# Reading an antibody interface on a Paenibacillus metalloprotease

The target was a CPBP family intramembrane metalloprotease from Paenibacillus, possibly a single domain of it. The binder was an antibody Fv, with its heavy chain (HC) and light chain (LC) each numbered sequentially.

Target sequence: MSISSHFLDPPSVHKTQTPIMIVYAVLFSPIFEELICRKLILNQLNKHTNNNISITISALVFSVLHFDLTGFLGYVFLGIVWGYYYKKSNSIFVPILSHFLFNYFIILTQSVKG

Starting design: VH: EVQLVESGGGLVQPGGSLRLSCAASGFTFDDYGMSWVRQAPGKGLEWVSVIYTDGDTKYADSVKGRFTISRHNSKNTLYLQMNSLRAEDTAVYYCARKDIIDGVWGQGTTVTVSS VL: DIVMTQSPSFLSASVGDRVTITCRASQGIGKLLAWYQQKPGKAPKLLIYAASSLQSGVPSRFSGSGSGTEFTLTISSLQPEDFATYYCQQDAFGGEPTFGQGTKLEIK

This is the structural model for those sequences.
């Protein structure tokens, strides 16, 4: 989701962070992003073609929705990884948890650097 | 080579049951939705049922409640359980892979429903 | 469901003729249309996918065109092995696949 990229990427993290905004970025943003990109988009594509094409297109959509050309390839990579494990596990919770932990780690590294 | 081979067709009386099988080879079966399409003698093609990779299924109105599609991914096999068969179910039944880019069909198995 | 209507239902032609078959969808399907060839006693064979893309191993005399609601299959120079029944099929998002009623191509 574009909101999570502006919030979770080091250059896009907004200074006025409240506890509620941090909870949203770390917990709820991964939930919404994975539900849209994997459960909704990837699954619809997979009704008409194979897993690999469906994962790739879903990852491209995930990347485009972050509105960040400098991070484009990084988001595509993450989208492919989360799409692959979504299909391998047949569980939306696997990519949601992985996405949550990734965002949590990003927030931690920003806090340590100060 | 991608191949689909149907089996289990035959002659059955009205009200009877029959189970069709489709053995898949040459591709990753788990990655694709699979469908059944039938063709009555001298008639056109009619979609019957589909099962997707997440296990979701759909049926044509003409077969709802009577036919059940299923798949066994470790055996690379698609099934169609046909119950309460009617004369209008007489057709060649084709197994097909759901892929808009490379749709692959089997050779078909014939089901005849007759007294 | 999306109704696919083919015309003509029957077509009689000679070897070497240019043949055109039309398929019309009851609502827009973009380019999500396939053309199949079926010979008696055989399974349908995919000729054209995505309205205009030629399947591997299909002779270049076959071509497809169209988008939205109107599509055509053209055989530029008919060969003896092309006498068959042709079906269009849609598999657009949000619906179940449907087929045209078929066009039987016979020797004149």
């Amino acid at each position: 989701m574009s909101i999570s990229s502006h919030f979770l990427d080091p250059p896009s993290v907004h200074k006025t962070q409240t506890p509620i905004m941090i909870v949203y970025a770390v917990l709820f943003s991964p939930i919404f992003e994975e539900l849209i990109c994997r459960k909704l988009i990837l699954n619809q594509l997979n009704k008409h073609t194979n897993n690999n094409i469906s994962i790739t297109i879903s990852a491209l959509v995930f990347s485009v929705l972050h509105f960040d050309l400098t991070g484009f390839l990084g988001y595509v990579f993450l989208g492919i990884v989360w799409g692959y494990y979504y299909k391998k596990s047949n569980s939306i919770f696997v990519p949601i948890l992985s996405h949550f932990l990734f965002n949590y780690f990003i927030i931690l590294t920003q806090s340590v650097k100060g | 080579e991608v191949q689909l081979v149907e089996s289990g067709g035959g002659l059955v009386q009205p009200g009877g049951s029959l189970r069709l099988s489709c053995a898949a080879s040459g591709f990753t079966f788990d990655d694709y939705g699979m469908s059944w399409v039938r063709q009555a003698p001298g008639k056109g093609l009619e979609w019957v049922s589909v099962i997707y990779t997440d296990g979701d299924t759909k049926y044509a109105d003409s077969v709802k409640g009577r036919f059940t599609i299923s798949r066994h991914n470790s055996k690379n096999t698609l099934y169609l359980q046909m119950n309460s068969l009617r004369a209008e179910d007489t057709a060649v039944y084709y197994c097909a892979r759901k892929d808009i880019i490379d749709g692959v069909w089997g050779q078909g198995t014939t089901v005849t429903v007759s007294s | 469901d999306i109704v696919m209507t083919q015309s003509p239902s029957f077509l009689s032609a000679s070897v070497g003729d240019r043949v055109t078959i039309t398929c019309r969808a009851s609502q827009g399907i973009g380019k999500l249309l396939a053309w199949y060839q079926q010979k008696p006693g055989k399974a349908p064979k995919l000729l054209i996918y995505a309205a205009s893309s030629l399947q591997s191993g299909v002779p270049s005399r076959f071509s497809g065109s169209g988008s939205g609601t109107e599509f055509t299959l053209t055989i530029s120079s008919l060969q003896p092995e092309d006498f068959a029944t042709y079906y269009c099929q849609q598999d657009a998002f949000g619906g179940e696949p449907t087929f045209g009623q078929g066009t039987k191509l016979e020797i004149k």

The starting design sat on the target's helical Asn46, Lys47 and His48 and the loop that follows. In CDR-H1, HC Asp31 and Tyr32 hydrogen-bonded to target Asn51 and Asn50, respectively. In CDR-H2, HC Tyr52 lay against target Lys47, HC Thr53 bonded to target Asn46 and Lys87, and HC Lys58 sat near the like charge of target Lys47. In CDR-H3, HC Asp99 bonded to target Thr49 and HC Ile100 to the target His48 backbone. LC Phe93, in CDR-L3, rested on that histidine.

All structures and binding effects described here were computed, not measured. Each variant carried one swap and was compared with the template, the best design up to that point.

## 1. HC Ile101Phe

HC Ile101, in CDR-H3, only grazed target Ile53. With phenylalanine there, predicted binding was stronger, and this variant became the template. The ring packed against target Thr49 and Ile53, probably because its greater reach let it cover nonpolar surface that isoleucine left open.

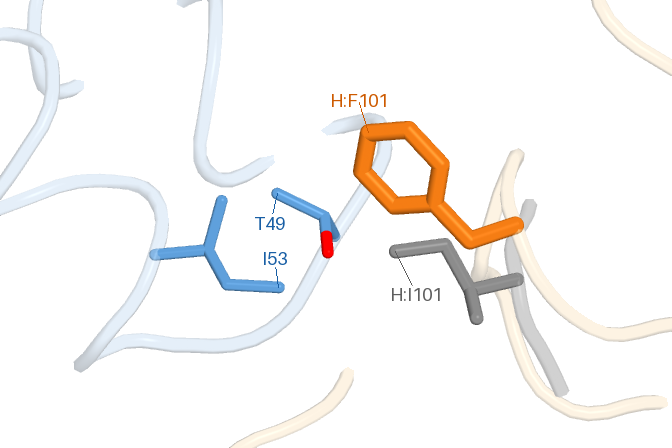
HC Ile101Phe is shown with target Thr49 and Ile53, with the old side chain gray, the new one orange and target residues blue. In every panel, a dashed line is a polar contact in that particular model; some don't hold up in repeat predictions, and the text doesn't count them.

## 2. HC Asp99Ser

HC Asp99 hydrogen-bonded to target Thr49. The serine variant ranked far lower and was dropped. It could not be placed reliably on the target. Serine can hydrogen-bond too, but it may have lacked the reach or charge needed here.

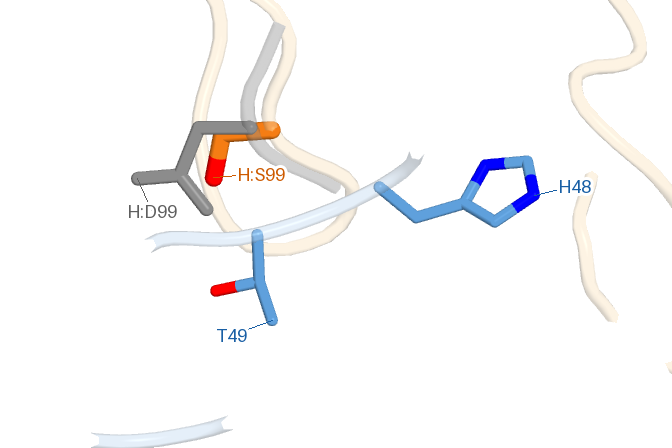
HC Asp99Ser is shown with target His48 and Thr49.

## 3. HC Asp31Glu

HC Asp31 packed against target Asn51, with both a backbone-to-backbone and a further hydrogen bond. Predicted affinity fell with glutamate, so aspartate stayed. Glu31 merely brushed target Asn46 and the stretch from Thr49 to Asn52. The charge was unchanged, suggesting that the longer, more flexible chain fitted poorly.

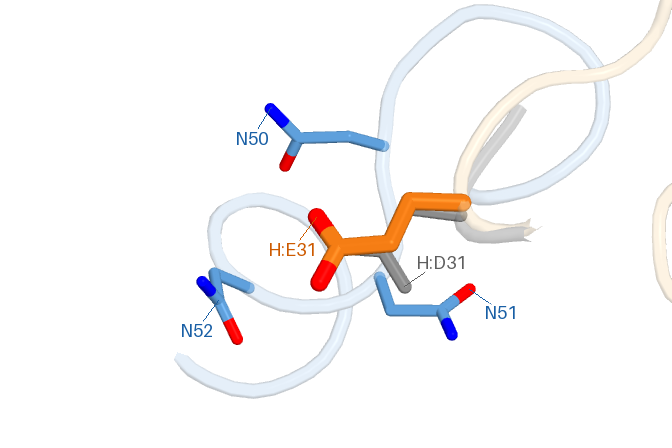
HC Asp31Glu is shown with target Asn50, Asn51 and Asn52.

## 4. LC Gly94Phe

LC Gly94, in CDR-L3, had only a faint contact with target Gln44. Predicted affinity rose with phenylalanine, and the swap joined the template. Phe94 packed on target Gln44. Nearby, LC Asp91 gained a hydrogen bond to target His48, while LC Phe93 gained a backbone bond to target Gln44 and packing on Leu45. Replacing flexible glycine may have settled the whole loop against the helix.

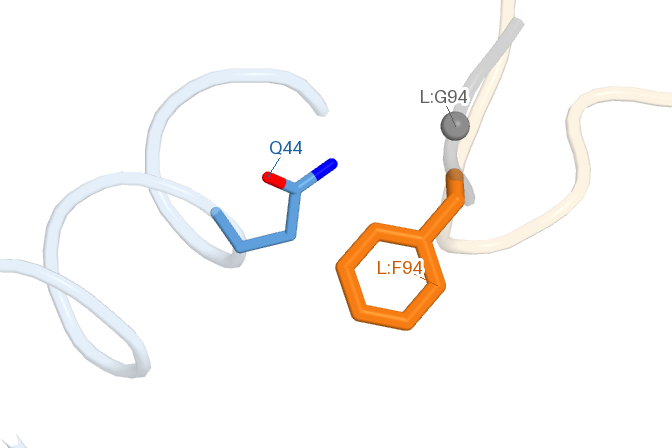
LC Gly94Phe is shown with target Gln44.

## 5. HC Asp99Ile

HC Asp99, still bonded to target Thr49, was next changed to isoleucine. Predicted binding was much weaker, and the template stood. No dependable binding position emerged. Since neither a small polar residue nor a hydrophobic one could substitute, the carboxylate itself probably mattered.

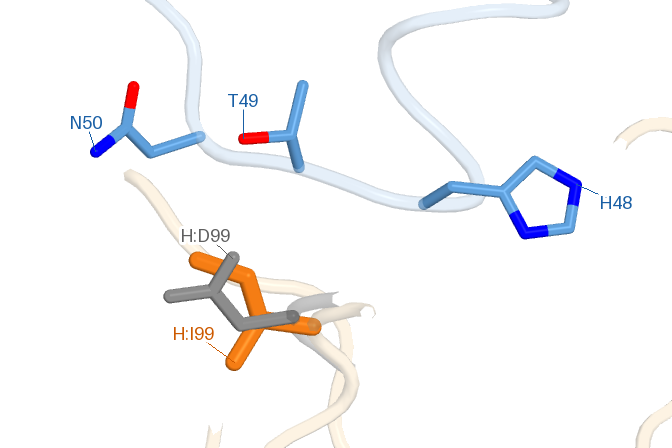
HC Asp99Ile is shown with target His48, Thr49 and Asn50.

## 6. LC Phe93His

LC Phe93 packed on target Gln44, Leu45 and His48 and made backbone hydrogen bonds to Gln44 and His48. The histidine variant ranked lower and was set aside. His93 kept no stable contact, and LC Asp91 lost its bond to target His48. A smaller, more polar ring probably suited this surface less well, particularly the nonpolar leucine.

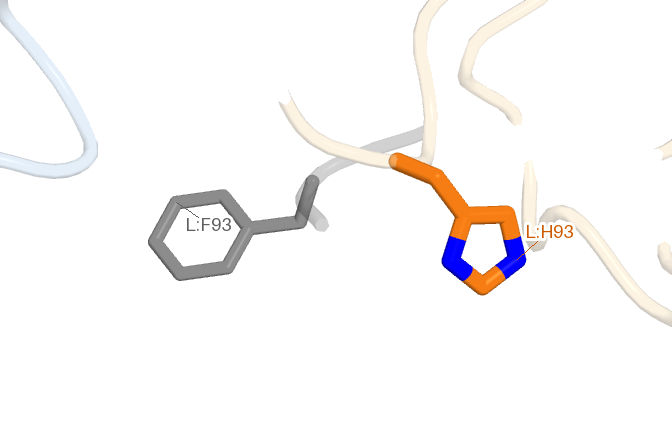
LC Phe93His is shown with the old binder laid onto the new pose, with no target residue near enough to draw.

## 7. HC Tyr52Leu

HC Tyr52 lay against target Lys47. Leucine brought a large fall in predicted affinity, so tyrosine was retained. Leu52 still packed on the lysine, and the contacts alone did not explain the loss. One possibility is that an aromatic face, unlike leucine, can attract lysine's positive charge.

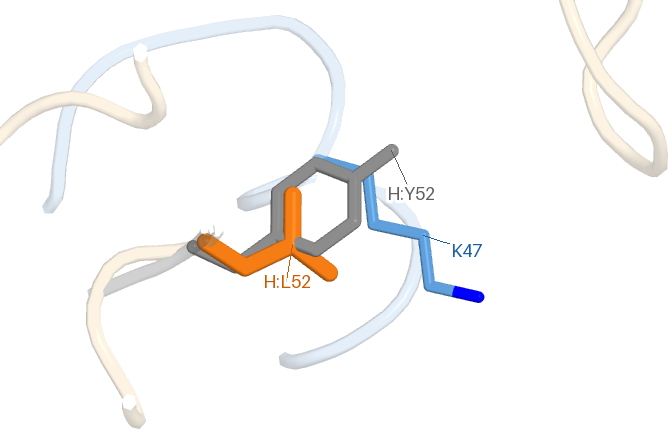
HC Tyr52Leu is shown with target Lys47.

## 8. LC Asp91Tyr

LC Asp91 hydrogen-bonded to target His48. With tyrosine in its place, the variant ranked far lower and was discarded. Tyr91 scarcely reached the histidine, and LC Phe93 lost its backbone bonds to target Gln44 and His48 and its packing on Leu45. The bulky ring may have displaced the loop as well as removing a hydrogen bond.

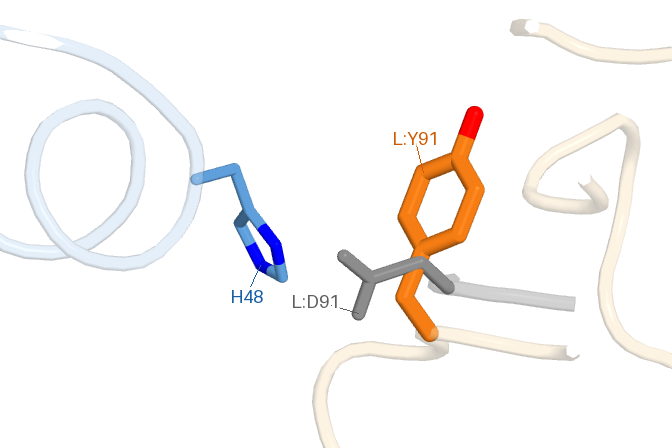
LC Asp91Tyr is shown with target His48.

## 9. HC Asp54Leu

HC Asp54, in CDR-H2, lightly touched target Asn43 and Asn90. Predicted binding was far weaker with leucine, leaving the template unchanged. The model found no convincing placement for this variant. Such faint contacts hardly accounted for the result, though aspartate may have supported the loop's turn or suited the polar surroundings.

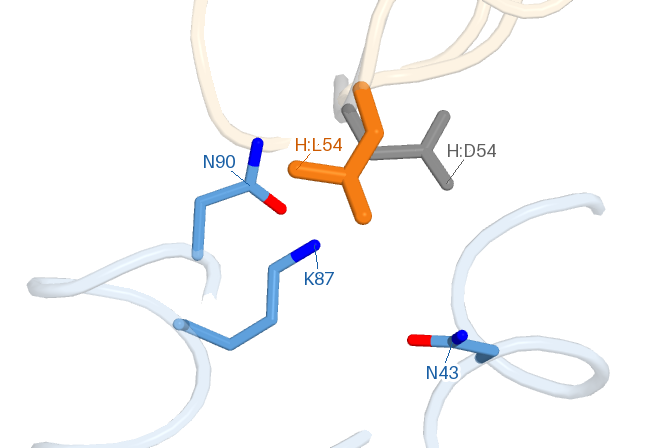
HC Asp54Leu is laid onto the earlier design's pose, with target Asn43, Lys87 and Asn90.

## 10. LC Phe94Ile

LC Phe94 rested on target Gln44. Changing it to isoleucine lowered predicted affinity, and phenylalanine remained. Ile94 made no lasting contact, and LC Phe93 lost its backbone bond to target His48. Because phenylalanine outranked both glycine and isoleucine, a broad, flat ring seemed more useful than hydrophobicity alone.

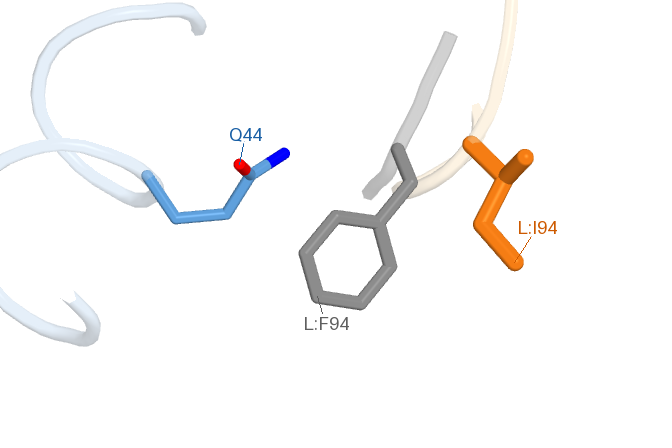
LC Phe94Ile is shown with target Gln44.

## 11. HC Lys98Phe

HC Lys98, in CDR-H3, skimmed target Lys47, His48 and Thr49. The phenylalanine variant ranked lower and was not kept. Phe98 only grazed target His48. HC Asp99 and Ile100 gained packing on target Thr49, and Asp99 bonded to the target Asn50 backbone, but HC Phe101 lost its packing on Thr49. The loop apparently shifted, and its new contacts did not make up for the change.

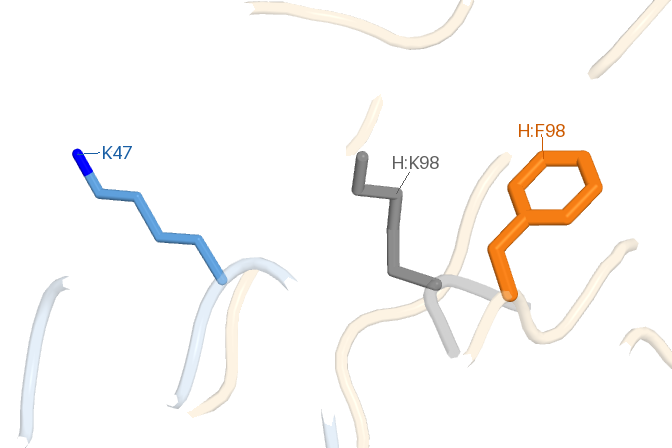
HC Lys98Phe is shown with target Lys47.

## 12. HC Ile100Met

HC Ile100 shared a backbone-to-backbone hydrogen bond with target His48. Predicted affinity fell sharply with methionine, so the template was kept. The variant's position on the target was uncertain. A side chain can influence a backbone contact, and flexible methionine may have held the loop less firmly.

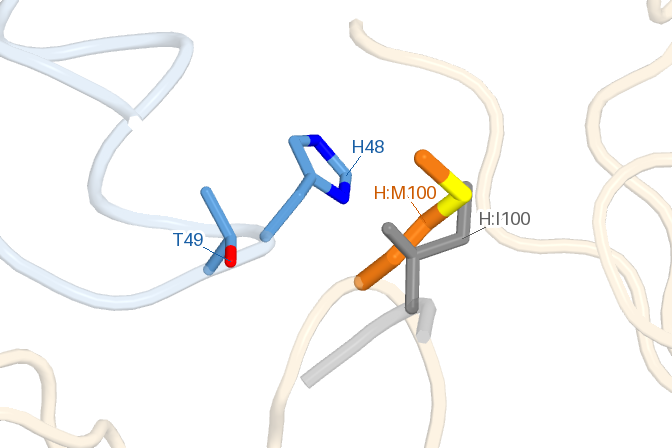
HC Ile100Met is laid onto the earlier design's pose, with target His48 and Thr49.

## 13. HC Ile100Leu

HC Ile100, with its backbone bond to target His48, was then exchanged for its isomer leucine. This variant ranked far lower, and isoleucine stayed. The bond survived, but HC Phe101 no longer packed on target Thr49. Isoleucine branches next to the backbone, whereas leucine and methionine do not, so that branch may have shaped CDR-H3.

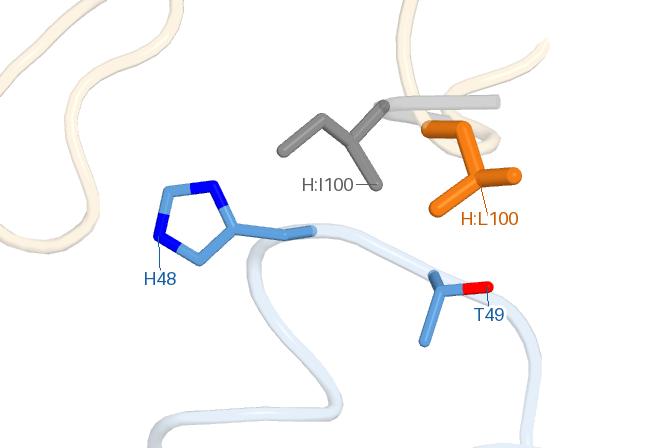
HC Ile100Leu is shown with target His48 and Thr49.

## 14. HC Asp31His

HC Asp31, packed against and hydrogen-bonded to target Asn51, was replaced by histidine. Predicted binding was stronger, making this the new template. His31 kept the backbone bond and the packing but gave up the other hydrogen bond. The contacts did not explain the gain, although a flat ring might rest well against asparagine's amide. Unlike glutamate, histidine preserved the backbone pairing.

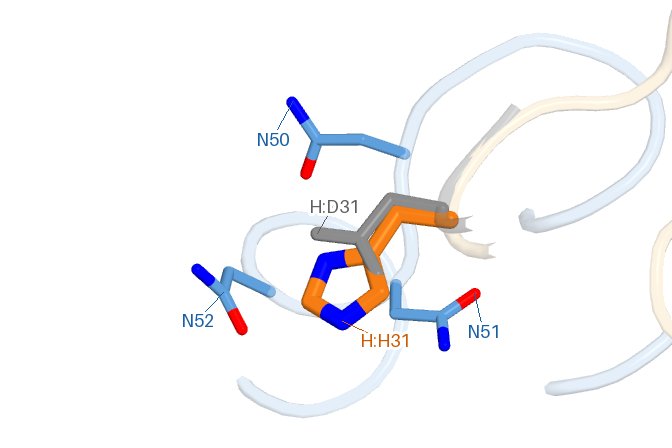
HC Asp31His is shown with target Asn50, Asn51 and Asn52.

## 15. LC Asp91Lys

LC Asp91, bonded to target His48, had its charge reversed with lysine. Predicted affinity fell, and the swap was left out. Lys91 held no persistent contact, and LC Phe93 lost its backbone bond to target Gln44 and its packing on Gln44 and Leu45. HC Asp99 and Ile100 gained packing on target Thr49 and His48, respectively. Together with the tyrosine result, this suggested that a short hydrogen-bond acceptor helped position CDR-L3.

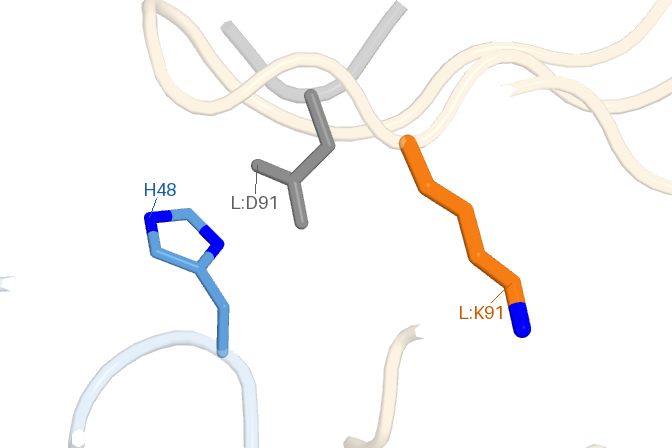
LC Asp91Lys is shown with target His48.

## What the predictions favor

The best design combined HC Ile101Phe, LC Gly94Phe and HC Asp31His. It ranked far higher than the start, with moderate confidence in its predicted interface.

Final design: VH: EVQLVESGGGLVQPGGSLRLSCAASGFTFDHYGMSWVRQAPGKGLEWVSVIYTDGDTKYADSVKGRFTISRHNSKNTLYLQMNSLRAEDTAVYYCARKDIFDGVWGQGTTVTVSS VL: DIVMTQSPSFLSASVGDRVTITCRASQGIGKLLAWYQQKPGKAPKLLIYAASSLQSGVPSRFSGSGSGTEFTLTISSLQPEDFATYYCQQDAFFGEPTFGQGTKLEIK

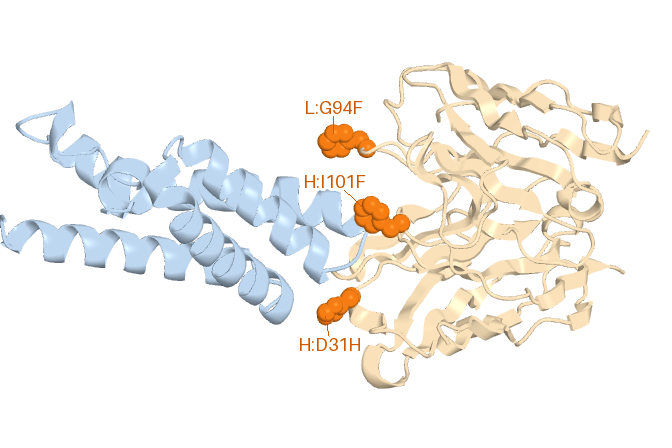
The whole final complex is shown with the target pale blue, the binder pale orange and side chains differing from the start as orange spheres.

The predictions favored rings against this largely polar site: HC Phe101 on target Thr49 and Ile53, LC Phe93 on target Gln44, Leu45 and His48, LC Phe94 on target Gln44, HC Tyr52 on target Lys47, and HC His31 on target Asn51. They also favored short acidic side chains at HC 99 and LC 91, bonding to target Thr49 and His48, and isoleucine at HC 100. HC Tyr32 and Thr53 supplied further hydrogen bonds but were never varied.

The models argued against replacing those aspartates, trading HC Tyr52 or LC Phe94 for aliphatic residues, or putting a polar ring at LC 93. Seemingly conservative swaps, such as glutamate at HC 31 and leucine at HC 100, also weakened predicted binding. Light contact was no guarantee of room for a hydrophobic group, and the predictions favored leaving HC Asp54 and Lys98 in place.